Engineer: The target is a type II toxin-antitoxin system RelE/ParE family toxin from Planctomycetota.

Target sequence: MRRVPFQPWLGSRSGPRRSAARECRHRMLPIDYLPGARRDFDESFDWYAERSAEAAIGFANAVDAALAAAAKDPMRFPAIDATHRQCAVKKFPFCIVYRFTQDRVVVVALAHAKRRPGYWKARE

Starting binder: ENSKIYVAIRLFRVFIRKYKRKGGKINIKEIIKEAAKDFKKYYKDVIDEDELEEFFEKILKKIQ

In silico complex, binder last:
């Protein structure tokens, strides 16, 4: 934490936003999906969309909200092994399996509660 | 990320699939208008109907 405060330009409108993004570690990390996780999302999204556009949109929004929370504080959610953590998707029977570095969050799986635990472990 | 445009594209693909299963006649202009009108309920504060139609038209041309 070297930059306290990061505000040489606080005389402008952009000043208030710097308190939420003072360090690279304290900014929201970029989010990358592994190909398998992208497939998990697309398949589940399309399943909801076949039945209800409202449900599909709600699912996408809930996934994005969970990922935003993980990107803001990647260590806040429970670890499930040495390198992976999981975050529940509110109101939907899914967990997001992710790993992270100082530079980014990597989404490894979007796991439906009925899927075999660890089906994603071969992904990398 | 799952931007609103990405979500709109996936909804549109599902809409086209369902439309074809119902035996709908292929009129691209009509299909785009129906999709845009149907989806406006969910995107009314983000994109107006004419802009959504333009997005769908571009998507169809790109997908071919």

Analyst: None of these binders has been made or tested, so every structure and binding effect is a prediction.

Engineer: Binder L11, in the first helix, rests against target F45, A53 and I57. What's the binding verdict on L11F?

Analyst: Favorable: stronger predicted binding, making this the incumbent. F11 meets target F45 and A53, while binder F39 reaches target I57. The larger ring probably fills this hydrophobic patch more fully.

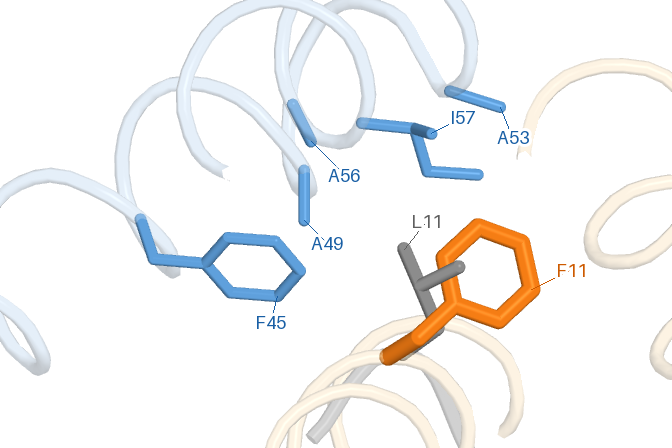
L11F beside target F45, A53 and I57, with the old side chain gray, the new one orange and target residues blue. These views use one predicted model apiece and draw its polar contacts as dashes; the discussion ignores those that don't recur across predictions.

Engineer: Binder N2 hydrogen-bonds to target Y33, R38 and D64 and touches F41; binder D38, in the second helix, has no lasting contact. Does N2I+D38T hold on as well?

Analyst: Yes, and even better in the prediction, so both carry forward. I2 lies against target F41, V63, D64 and L67, with a backbone hydrogen bond to D64, while T38 grazes A53. Covering hydrophobic surface may help, as may removing a negative charge near an acidic helix, but neither substitution is isolated.

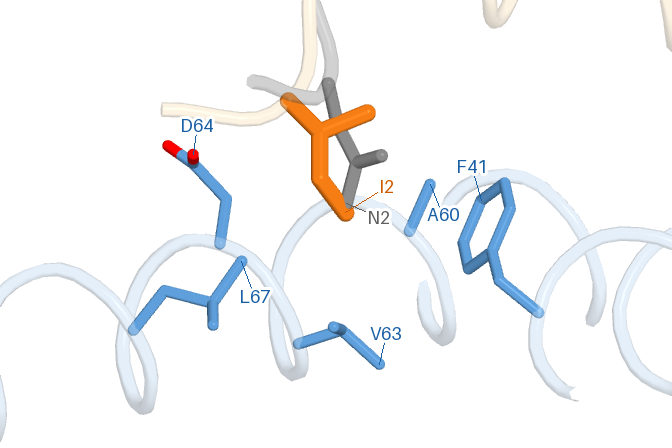
N2I among target F41, V63, D64 and L67.

Engineer: Binder I9 has no stable contact, and F11 now touches target F45, A53 and I57. Is binding preserved in I9Y+F11L?

Analyst: Preserved and improved, as modelled, giving a new incumbent. The pose shifts, Y9 finds no lasting partner, and the restored leucine only brushes target F45, A49 and A53. The contacts don't explain the gain.

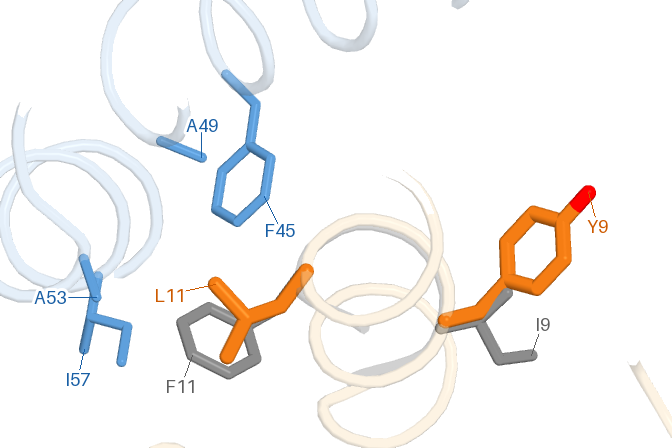
I9Y+F11L with target F45, A49, A53 and I57.

Engineer: Binder Y42, in the second helix, leans on target E54 and I57. Can I order Y42Q without worrying about losing binding?

Analyst: No, predicted binding drops sharply, so Y42 stays. Glutamine reaches the same residues, but presumably lacks the broad ring face that covers target I57.

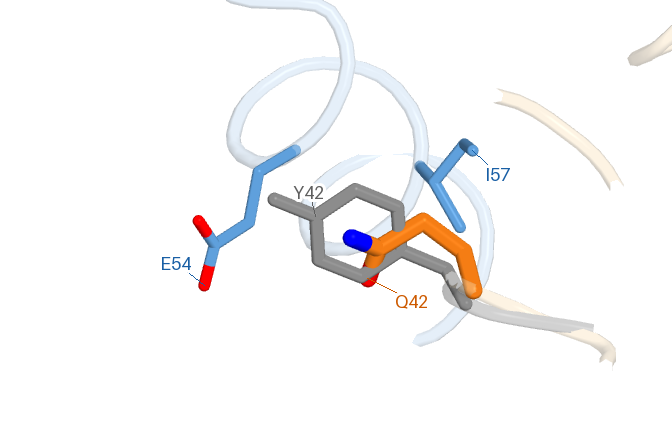
Y42Q beside target E54 and I57.

Engineer: Binder R10 lies along target F45 and forms salt bridges with D42 and D46, while binder K18 touches target E50. Would the binder bind better or worse after R10H+K18Y?

Analyst: Much worse, by the prediction, and the incumbent stands. No reliable pose emerges. Removing positive charges opposite an acidic stretch is a plausible cause, though I can't divide the blame.

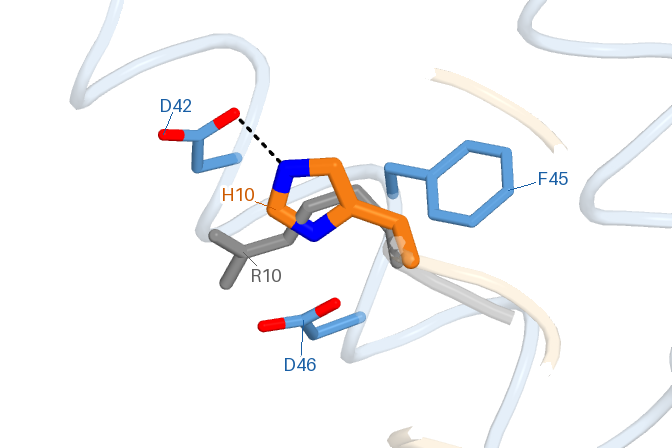
R10H with target D42, F45 and D46.

Engineer: Binder L11 only skims target F45, A49 and A53. Would you expect L11A to destabilise the complex?

Analyst: Yes, severely, so leucine stays. Alanine still touches target F45, but is probably too small to fill the space between the helices. Light contact evidently doesn't make a residue dispensable.

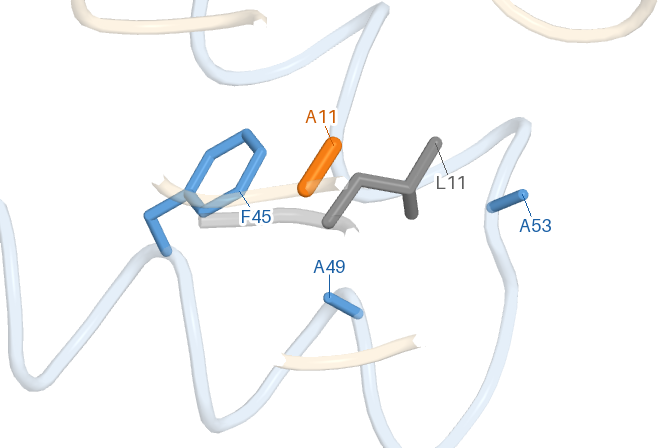
L11A near target F45, A49 and A53.

Engineer: Binder R17 forms salt bridges with target D46 and E50. Binder Y43, in a loop, touches target I57 and hydrogen-bonds to N61. What's the verdict on R17H+Y43I?

Analyst: Unfavorable: far weaker predicted binding, and neither is kept. The pose moves, H17 just grazes target E50, and I43 has no lasting contact. Losing either the salt bridges or the tyrosine's interactions could be responsible.

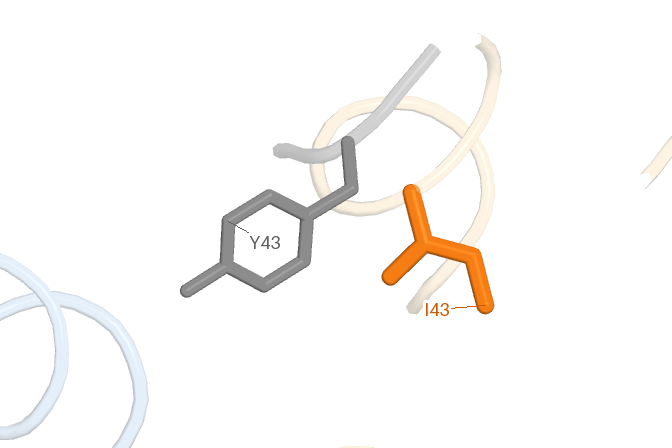
Y43I, with no target residue near enough to draw.

Engineer: Binder Y6 touches and hydrogen-bonds to target D42, and L11 borders the patch around target F45. Does Y6F+L11Q hold on as well?

Analyst: No, it is predicted to hold on far less well, and is dropped. There is no trustworthy pose. Phenylalanine lacks the hydrogen-bonding hydroxyl, and glutamine puts a polar group in hydrophobic surroundings; either might hurt.

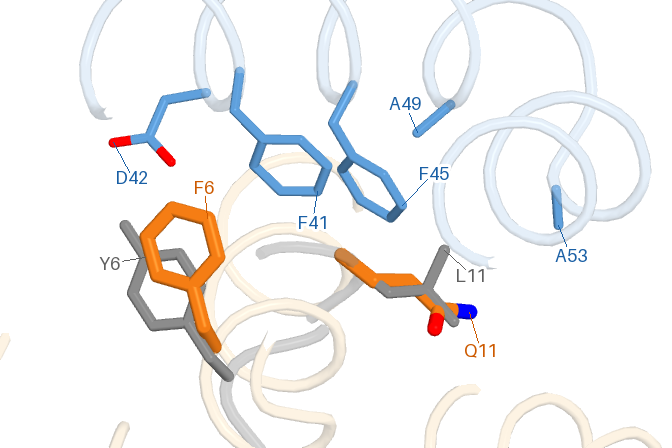
Y6F+L11Q with target F41, D42, F45, A49 and A53.

Engineer: Binder R10 and R17 together pair with target D42, D46 and E50. Is binding preserved in R10H+R17Y?

Analyst: No, computed binding is greatly reduced, so both arginines stay. Again the pose is uncertain. Histidine is shorter and mostly neutral, and tyrosine is uncharged, so they probably can't replace those salt bridges. R10H appears in both charge-removing pairs that lose the pose, but never alone.

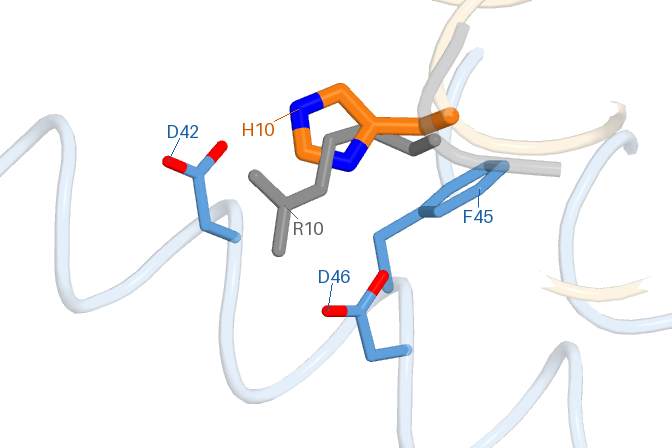
R10H alongside target D42, F45 and D46.

Engineer: Binder K4 brushes target N61 and D64, and binder R21 forms a salt bridge with target E50. Can I order K4L+R21W without losing binding?

Analyst: No, expect a steep drop; the incumbent remains. Neither new residue keeps a lasting target contact, and binder Y43 no longer nestles against target N61. Both substitutions remove positive charge near target carboxylates, which may explain it.

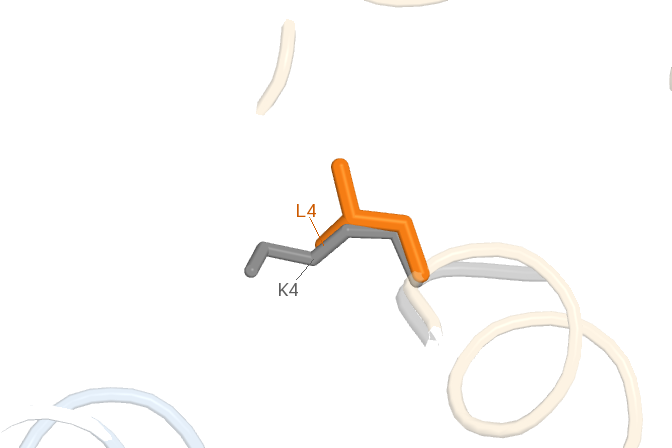
K4L, with no target residue within drawing range.

Engineer: Binder E1, at the chain's tip, lightly touches target I31, Y33 and D64. Better or worse after E1Q?

Analyst: Better, in the prediction, and it becomes the incumbent. Q1 makes a backbone hydrogen bond to target Y33 and settles against D64, while binder Y6 gains target P8. A neutral amide likely relieves the glutamate's repulsion from D64.

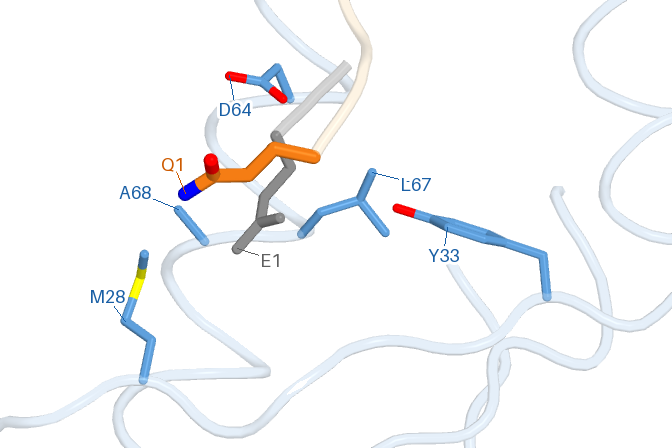
E1Q near target Y33, D64 and L67.

Engineer: Binder K61 and K62, in the third helix, have no stable target contact. Would you expect K61E+K62E to destabilise the complex?

Analyst: No, predicted stability stays about the same, so the incumbent is unchanged. Neither glutamate engages the target, which suggests that charge matters little this far from the main interface.

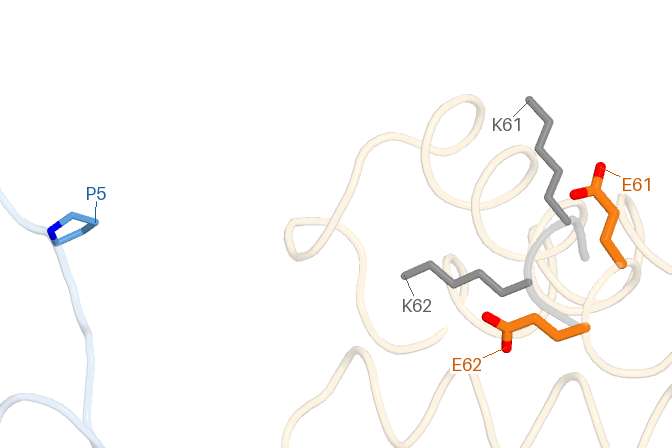
K61E+K62E with target P5.

Engineer: Binder Y42 still rests on target E54 and I57, and K62 remains unengaged. What's the verdict on Y42Q+K62E?

Analyst: Unfavorable: much weaker modelled binding, so it is set aside. Q42 keeps the same neighbors and E62 has none on the target. Given the earlier Y42Q result, the missing ring is the likelier cause.

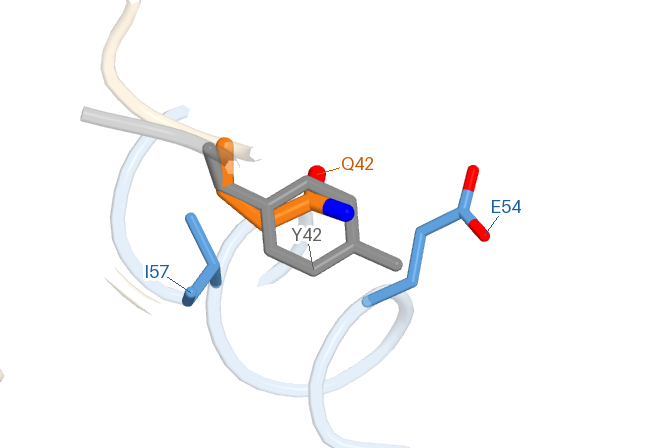
Y42Q next to target E54 and I57.

Engineer: Take binder K62 alone, with no lasting partner. Does K62E hold on as well?

Analyst: Yes, about as well in the prediction, though it doesn't displace the incumbent. E62 just brushes target R3 and P5, to no evident benefit. That points further to Y42Q in the previous pair.

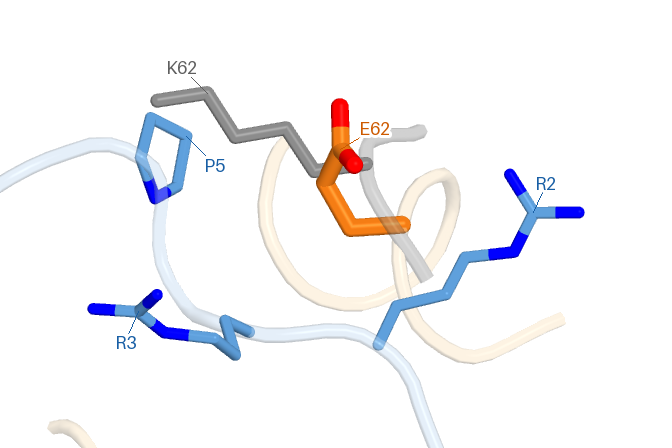
K62E near target R2, R3 and P5.

Engineer: And binder Y42, against target E54 and I57: is binding preserved with Y42Q alone on this incumbent?

Analyst: No, predicted binding falls heavily again, and tyrosine stays. Q42 touches both residues, and binder V7 and L11 even gain contact with target A60 and F45, respectively. How well a side chain covers the surface seems to matter more than simply reaching it.

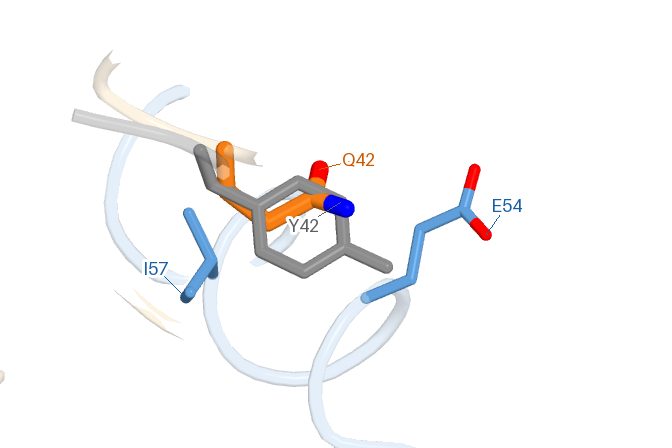
Y42Q with target E54 and I57.

Engineer: Binder I2 sits among target W9, F41, V63 and L67, with a backbone hydrogen bond to D64. Can I order I2D without losing binding?

Analyst: Yes, predicted binding holds roughly steady, though the incumbent stays. D2 has no lasting contact and the pose shifts: binder S3 hydrogen-bonds to target D64, and binder Y6 meets target R38. That rearrangement may compensate, so the isoleucine looks less essential than its contacts suggest.

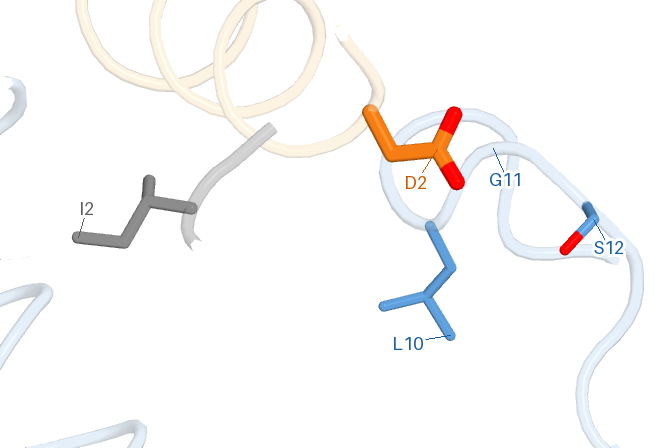
I2D with target L10, G11 and S12.

Engineer: Which design comes out best overall?

Analyst: The one carrying E1Q+N2I+I9Y+D38T, with position 11 back at leucine. Its predicted binding is far better than the starting binder's, and its modelled interface is confident.

Final binder: QISKIYVAYRLFRVFIRKYKRKGGKINIKEIIKEAAKTFKKYYKDVIDEDELEEFFEKILKKIQ

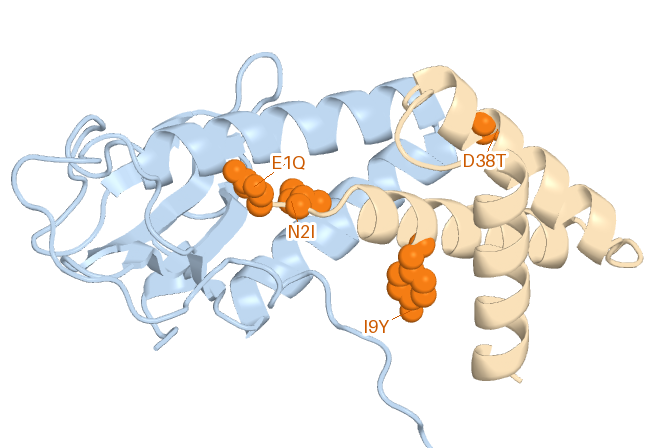
The final complex, with the target pale blue, the binder pale orange and side chains that differ from the start as orange spheres.

Engineer: What does this target want from a binder?

Analyst: The predictions favor a helix presenting long, positive side chains to target D42, D46 and E50. Binder R10, R17, K18 and R21 fill that role, with Y6 hydrogen-bonding to target D42. These were only changed in pairs, so their individual weights are uncertain.

They also favor hydrophobic cover beside those charges. The clearest evidence is for a bulky nonpolar residue at binder position 11, facing target F45, and tyrosine at binder position 42, over target E54 and I57. Binder Y43 adds contact with target I57 and N61, though its share isn't isolated. At binder position 1, neutral glutamine is preferred to glutamate beside target D64, while positions 2, 61 and 62 appear tolerant.

The changes to avoid, on these predictions, are shrinking binder L11 to alanine, trading its Y42 ring for glutamine, and stripping positive charge from the face that meets the target's acidic helix.